# Side-chain swaps in a nanobody against cytochrome-c oxidase

The target was cytochrome-c oxidase from Pseudomonadota, possibly a single domain of it.

Target sequence: MRSLIQGGAIAAMVLMLATPGGAAEPVTRIDVYVTPYFAAAEAPDGTPTVAVGETFNALLASNRREDILAARDLVDRQPDKVTPMTMMVLAIRLYDVGLRDDAVFWFYAAKGRYITLASVIDIDAAGLAEVNAAMGAFVQLAGPVINGYAFCDVDRQQAAHAVSIDWVEAHPYAVVFMDRLPARPGDREANLAAAIADLRANAAKESAYLADPKNLSDLKAQRQENEMDAKFCW

Starting nanobody, numbered sequentially along the chain: QVQLQESGGGLVQPGGSLRLSCAASGSISDLDSVGWYRQPPGKQREWVATIIGSGITAYADSVKGRFAISRDNAKNTVYLQMNDLKPEDTAVYYCNARLELSESWGQGTQVTVSS

Computed backbone of the complex, before any changes:
Amino acid sequence: MRSLIQGGAIAAMVLMLATPGGAAEPVTRIDVYVTPYFAAAEAPDGTPTVAVGETFNALLASNRREDILAARDLVDRQPDKVTPMTMMVLAIRLYDVGLRDDAVFWFYAAKGRYITLASVIDIDAAGLAEVNAAMGAFVQLAGPVINGYAFCDVDRQQAAHAVSIDWVEAHPYAVVFMDRLPARPGDREANLAAAIADLRANAAKESAYLADPKNLSDLKAQRQENEMDAKFCW
Amino acid sequence: QVQLQESGGGLVQPGGSLRLSCAASGSISDLDSVGWYRQPPGKQREWVATIIGSGITAYADSVKGRFAISRDNAKNTVYLQMNDLKPEDTAVYYCNARLELSESWGQGTQVTVSS
């Protein structure tokens, strides 16, 4: 569990590699392809595929903003039943249709829901290793872009992160309580509550780190060196 | 580009309440976010509160628990309810809206908290 989904305070400050000597262009799209899912998710080249629900798959694969907004509204109506991967894809698609503030919130909520799932359910014993790998891959693809934008305003980023944890707590993912899925040792409700507390503790460490003016100045200098404002604060 | 007009500012005593309104010239339900910033005397503009398209709200630490942002999509209006006001809340308050590549600002409304 020390893979791409581990959330450390330093990992939240993702650095984008800049093209040497060139003027940075705005990053307007993450542009991740969402494959349709039915019965069995297969990739011809052996690449892991993560199925989003059939209803969500049609909406989230569309280039129409109205369809992406419809997918978001479906999440709002049934929040306890939406997979972390569907939420992650929603965040990516929201960014790609120009709804970047919405994308930041859903990205952090998706990560938070997955971390709490992995803290309660034994991912390996449940046969979810491919879901874990796919979540890691999407975080690697989307994270630099979404955080690139989010840290354009550190106070707003911190608030969005904190509110995402509130959302994860308020909407327990129904899967964590499915008896048929093997759980980690301990009580499921206790483990979920502890995972939420850990999410808050890590967010607080990140906020405390950036409350130090030197650390904030270093972040701003590093963003300037990598031309992050030109890329993401448009 | 959406046009924004703030109203509801004024003079209030410490501990008092005030409600700001931000009327938009177009639909706010399609916006990425609508929010409030403020510029205290002699200081840079700072973020106060935001409501995003999904209805999720977020607040700066300095106002959390005292301020509440809300919207009325039918009236294309966003509100900032400000309770337990303090002298440090004195500022010009600006409404802000974001959508895709555009950002819109209102002209601002003065809030003064003075005994």
């Amino acid at each position: 569990m020390r893979s791409l989904i581990q959330g450390g305070a330093i990992a939240a400050m993702v650095l984008m590699l800049a093209t040497p000597g060139g003027a940075a262009e705005p990053v307007t799209r993450i542009d991740v392809y969402v494959t349709p899912y039915f019965a069995a998710a297969e990739a011809p080249d052996g690449t892991p595929t993560v199925a989003v629900g059939e209803t969500f798959n049609a909406l989230l694969a569309s280039n129409r903003r109205e369809d992406i907004l419809a997918a978001r509204d479906l999440v709002d109506r049934q929040p306890d039943k939406v997979t972390p991967m569907t939420m992650m894809v929603l965040a990516i698609r929201l960014y790609d249709v120009g709804l970047r503030d919405d994308a930041v919130f859903w990205f952090y909520a998706a990560k938070g829901r997955y971390i709490t799932l992995a803290s309660v359910i034994d991912i390996d014993a449940a046969g979810l290793a491919e879901v874990n790998a796919a979540m890691g891959a999407f975080v690697q693809l989307a994270g630099p872009v979404i955080n690139g934008y989010a840290f354009c305003d550190v106070d707003r980023q911190q608030a969005a992160h904190a509110v995402s944890i509130d959302w994860v707590e308020a909407h327990p993912y129904a899967v964590v309580f499915m008896d048929r899925l093997p759980a980690r040792p301990g009580d499921r409700e206790a483990n979920l509550a502890a995972a939420i507390a850990d999410l808050r503790a890590n967010a607080a460490k990140e906020s405390a780190y950036l409350a130090d003016p030197k650390n904030l100045s270093d972040l701003k200098a590093q963003r300037q060196e990598n031309e992050m404002d030109a890329k993401f604060c448009w | 580009q959406v046009q924004l007009q703030e109203s509801g500012g004024g003079l209030v005593q410490p501990g008092g309440s005030l409600r700001l309104s931000c009327a938009a010239s177009g639909s706010i339900s399609d916006l990425d976010s609508v929010g409030w910033y403020r510029q205290p005397p002699g200081k840079q503009r700072e973020w106060v509160a935001t409501i995003i398209g999904s209805g999720i709200t977020a607040y700066a630490d300095s106002v959390k628990g005292r301020f509440a942002i809300s919207r009325d999509n039918a009236k294309n209006t966003v509100y900032l309810q400000m309770n337990d006001l303090k002298p440090e809340d004195t500022a010009v308050y600006y409404c802000n809206a974001r959508l895709e590549l555009s950002e819109s600002w209102g002209q601002g409304t003065q809030v003064t908290v003075s005994s």

All structures and binding effects here were computed, not measured.

## The loops around target Asp101

The first mutant, S33D with L99V and E100L, was predicted to bind far worse than the starting design, and had no reliable pose. Binder Ser33 had hydrogen-bonded to target Asp101, which an aspartate would probably repel. Leucine could not keep binder Glu100's salt bridge to target Arg65, while binder Leu99 had only grazed the surface. The blame could not be divided among the swaps.

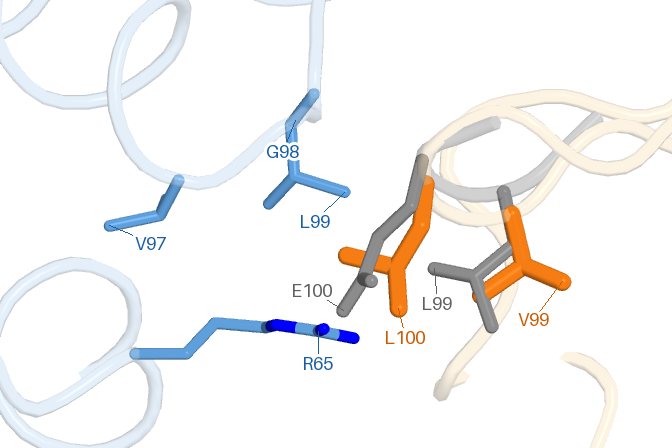
E100L and L99V laid onto the earlier pose near target Arg65 and Gly98, with old side chains gray, new ones orange and target residues blue. Only one of the repeated predictions is pictured each time, with dashes for its possible hydrogen bonds; only those that persist from model to model count as bonds in the text.

I52Y was predicted to bind far worse. In CDR2, binder Ile52 had rested against target Asp101, Asp102 and Phe105. The tyrosine mutant found no dependable placement, perhaps because the ring needed more room than this site offered.

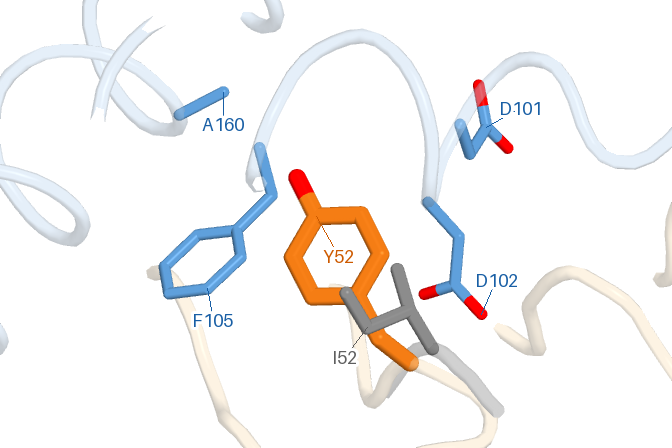
I52Y beside target Asp101, Asp102 and Phe105.

For G53R, predicted binding fell sharply. Binder Gly53 had only brushed target Arg72 and Asp102. Arginine added bulk and a positive charge near Arg72, either of which might have hurt, but the model gave no trustworthy complex to inspect.

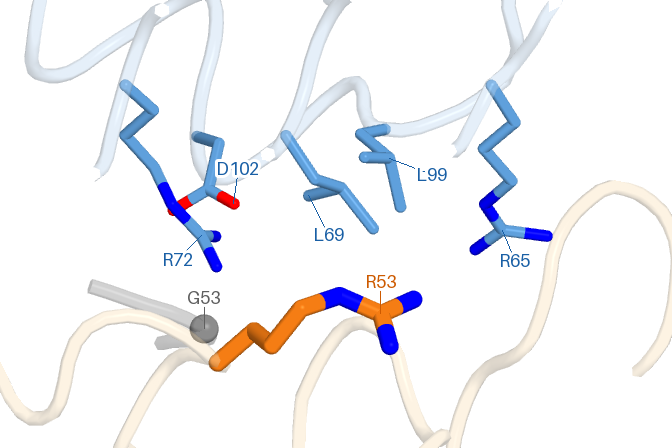
G53R among target Leu69, Arg72 and Asp102.

D32L was also predicted to bind far worse, with no settled pose. In CDR1, binder Asp32 had lain against target Leu99, Arg100 and Asp101, hydrogen-bonding to the backbone of Arg100, Asp101 and Asp102. A leucine side chain cannot accept such bonds, which apparently mattered more than relieving the like-charge approach to target Asp101.

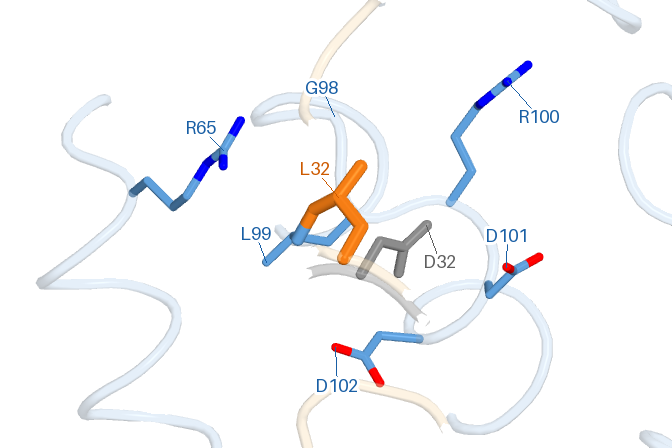
D32L against the target stretch from Gly98 to Asp102.

Combining L31F, I52Y and L101F gave a mutant predicted to bind much worse. Binder Leu31 had made no lasting contact, and binder Leu101 had leaned on target Trp234. No credible pose emerged, but I52Y had done that alone, so little was learned about the phenylalanines.

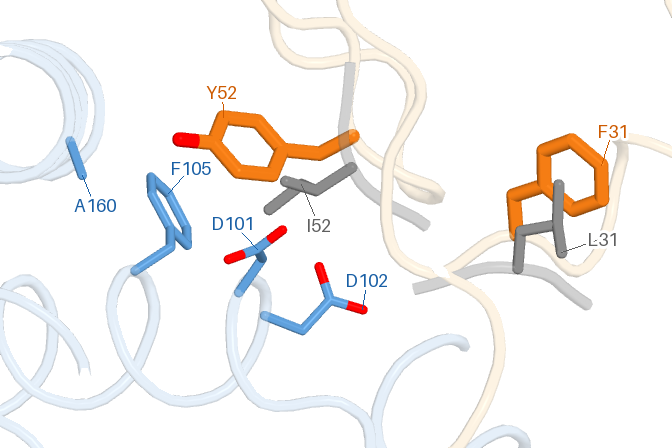
I52Y and L31F, with target Asp101, Asp102 and Phe105.

G53L, R98N and L101F together were predicted to bind far worse and could not be placed with confidence. In CDR3, binder Arg98 had formed a salt bridge with target Asp101 and a hydrogen bond with Tyr149, despite lying near target Arg156. Asparagine gave up that reach and charge, although the added bulk at binder position 53 or 101 could also have contributed.

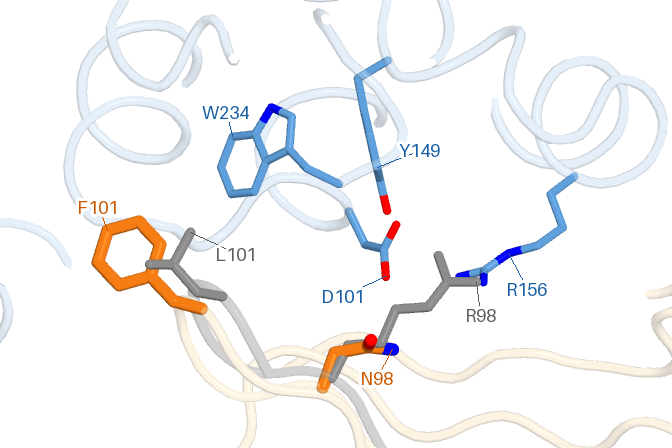
R98N and L101F laid onto the earlier pose near target Asp101, Tyr149, Arg156 and Trp234.

## CDR2 and the neighbouring helices

The mutant carrying G53M, S54G and I56L was predicted to bind far worse. Binder Ser54 had sat lightly against target Arg72, Asp76, Asp102 and Trp106, and binder Ile56 had packed on target Phe105 and Val163. The swaps changed both the loop's flexibility and its shape, and without a convincing pose no single cause stood out.

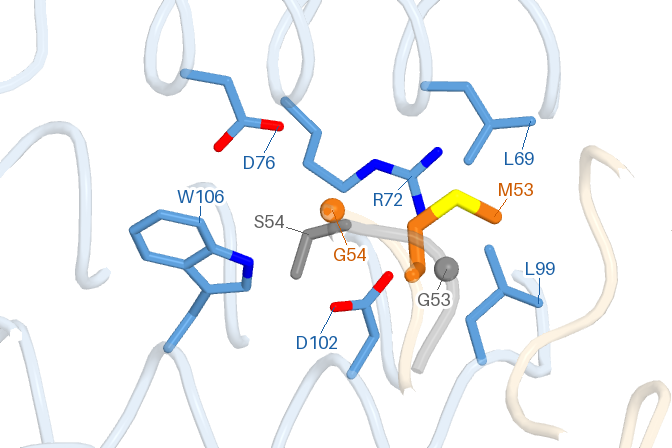
G53M and S54G laid onto the earlier pose near target Arg72, Asp102 and Trp106.

A58M was predicted to bind better and became the running best. Binder Ala58 had reached only target Ala159, whereas methionine also covered Ala160 and Val163. The longer, flexible side chain plausibly buried more of this nonpolar helix face. Met58 was carried forward.

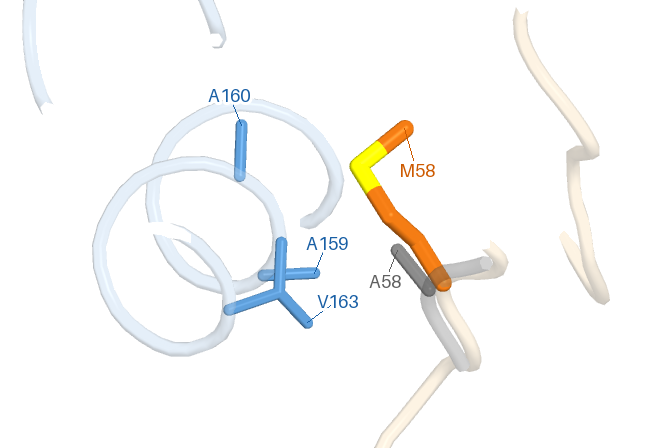
A58M against target Ala159, Ala160 and Val163.

With D32L, G53Y and S54Y added, the nanobody was predicted to bind far worse than the running best. Binder Tyr53 packed on target Leu69 and Leu99 and made a backbone hydrogen bond to Asp102. Binder Tyr54 met target Leu69, Arg72 and Asp73, but gave up the hydrogen bonds to Asp102 and Trp106 that Ser54 made in the running best. Binder Leu32 held no stable contact, and binder Ile52, Ile56 and Glu100 lost interactions too. The new aromatic contacts apparently could not offset these losses.

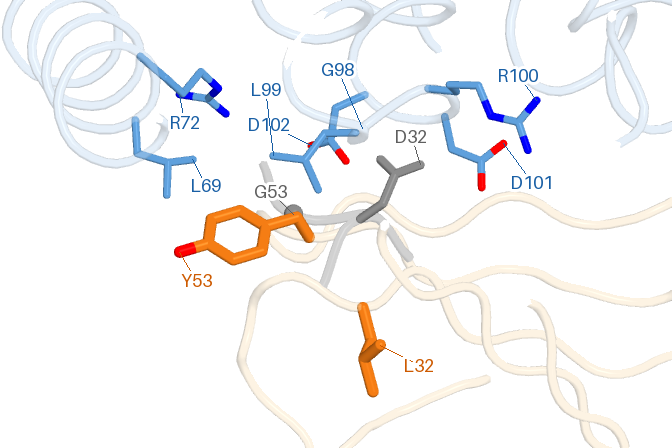
D32L and G53Y, with target Leu69 and the stretch from Gly98 to Asp102.

On its own, I52V was predicted to bind worse. The shorter valine still touched target Asp101 and Asp102 but no longer reached Phe105, and binder Ser54 lost its hydrogen bond to target Trp106. Trimming the side chain may have loosened CDR2 in this background.

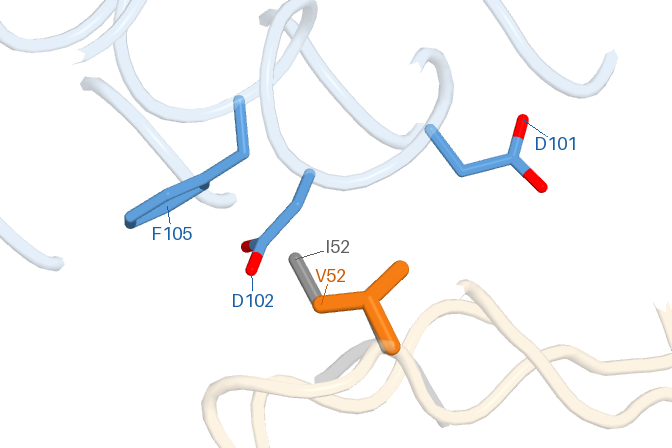
I52V beside target Asp101, Asp102 and Phe105.

A large drop in predicted binding followed D30N, I52R and G53L, leaving no reliable pose. Binder Asp30 had made only glancing contact with target Leu99. Although arginine at binder position 52 might have paired with target Asp101 or Asp102, its size, like tyrosine's, may have been a poor fit. The other swaps prevented a firm attribution.

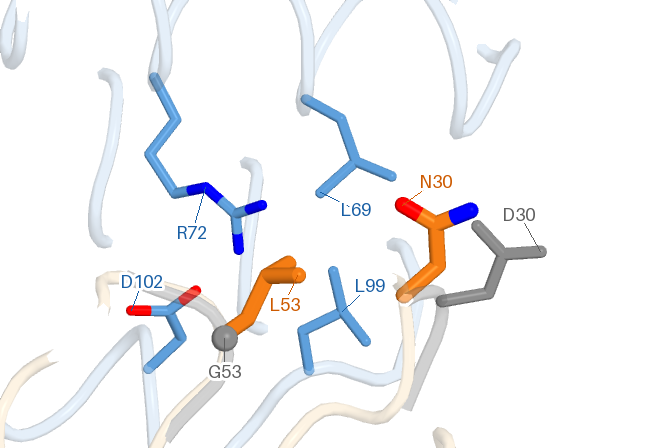
G53L and D30N laid onto the earlier pose near target Leu69, Arg72 and Leu99.

## CDR3, CDR1 and the charged surface

The mutant with I52V, R98K and L101D was predicted to bind better, and replaced the running best. Val52 again lacked the contact with target Phe105. In the previous running best, binder Arg98 had hydrogen-bonded to target Tyr149 but lain near the like charges of Arg100 and Arg156, without its original salt bridge. Lysine lost the hydrogen bond and stayed close only to Arg156. Binder Asp101 packed on target Trp234, as leucine had.

Reduced repulsion may have helped, though the contacts did not clearly explain the gain. Since I52V alone had hurt, the benefit presumably came from one or both CDR3 swaps, or from the combination. All three were kept.

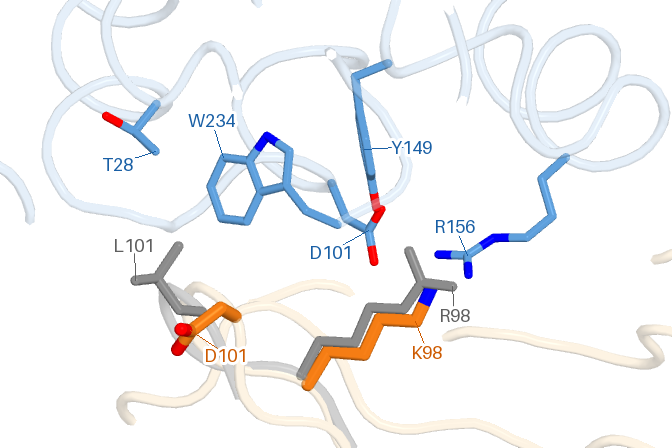
R98K and L101D, with target Asp101, Tyr149, Arg156 and Trp234.

Next, D30E, G53Y and Y59G were together predicted to bind worse. Binder Asp30 had by now settled against target Leu69, whereas glutamate merely skimmed Arg65. Binder Tyr53 again contacted target Leu69, Leu99 and Asp102, and binder position 59 stayed at the edge of target Ala159. Binder Glu100 lost its packing and salt bridge with target Arg65, a possible source of the decline.

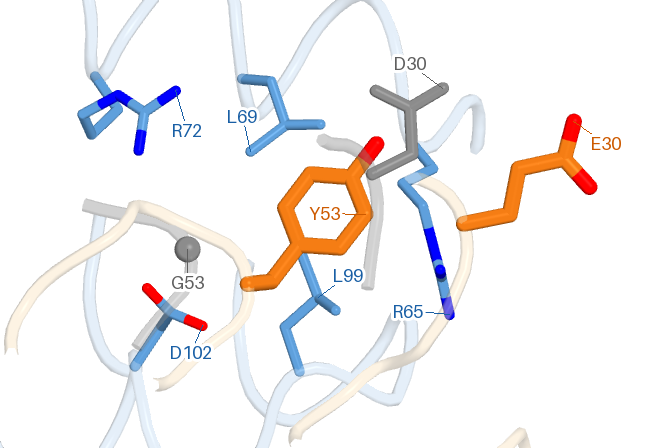
G53Y and D30E among target Arg65, Leu69, Leu99 and Asp102.

S33T was predicted to bind far worse. Threonine kept serine's hydrogen bond and packing with target Asp101, but neighbouring binder Asp32 lost its packing on target Arg100 and its bonds to the backbone of Arg100 and Asp101. Asp32 gained a salt bridge with target Arg65, and binder Ser54 met target Arg72. The extra methyl group seemed to dislodge Asp32, with the new contacts a poor substitute.

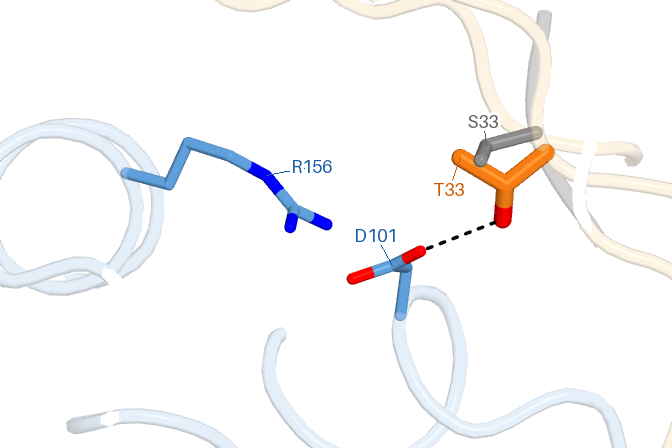
S33T near target Asp101 and Arg156.

K98A left the nanobody predicted to bind far worse. Alanine removed the like-charge approach to target Arg156 and only grazed target Asp101. Binder Asp30 gained a backbone hydrogen bond to target Arg65, but binder Ser54 lost its bond to target Trp106, and binder Glu100 lost its packing on Arg65 and its backbone bond to Gly98. Lysine's length or charge may have steadied the interface indirectly.

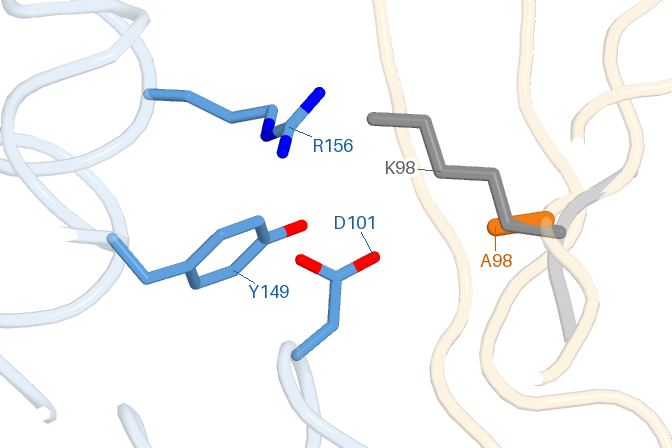
K98A near target Asp101, Tyr149 and Arg156.

## What this target wants

The best design carried I52V, A58M, R98K and L101D. It had a confidently modelled interface and was predicted to bind far better than the start.

Final nanobody: QVQLQESGGGLVQPGGSLRLSCAASGSISDLDSVGWYRQPPGKQREWVATIVGSGITMYADSVKGRFAISRDNAKNTVYLQMNDLKPEDTAVYYCNAKLEDSESWGQGTQVTVSS

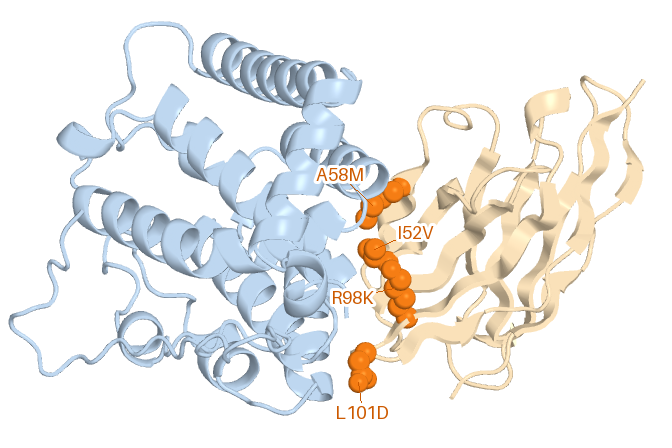
The final complex, with the target pale blue, the binder pale orange and side chains that differ from the start as orange spheres.

The predictions favored a precise polar fit around target Arg100 to Asp102, with binder Asp32 bonding to the backbone and a small Ser33 bonding to Asp101. In the final model, binder Ser54 bonded to target Asp102 and Trp106, and binder Glu100 held target Arg65 and Gly98. Framework Tyr37 and Trp47, never varied, engaged the helix around target Arg156.

Nonpolar side chains suited target Phe105, Ala160 and Val163, covered by binder Ile56 and Met58, the latter being the only gain traced to a single swap. The predictions also favored a compact aliphatic residue at binder position 52, glycine at 53 and a long basic side chain at 98, while aspartate at 101 was accommodated against target Trp234. They argued against bulk at binder positions 52 and 53, a short side chain at 98, and swaps that disturbed the backbone bonds made by Asp32.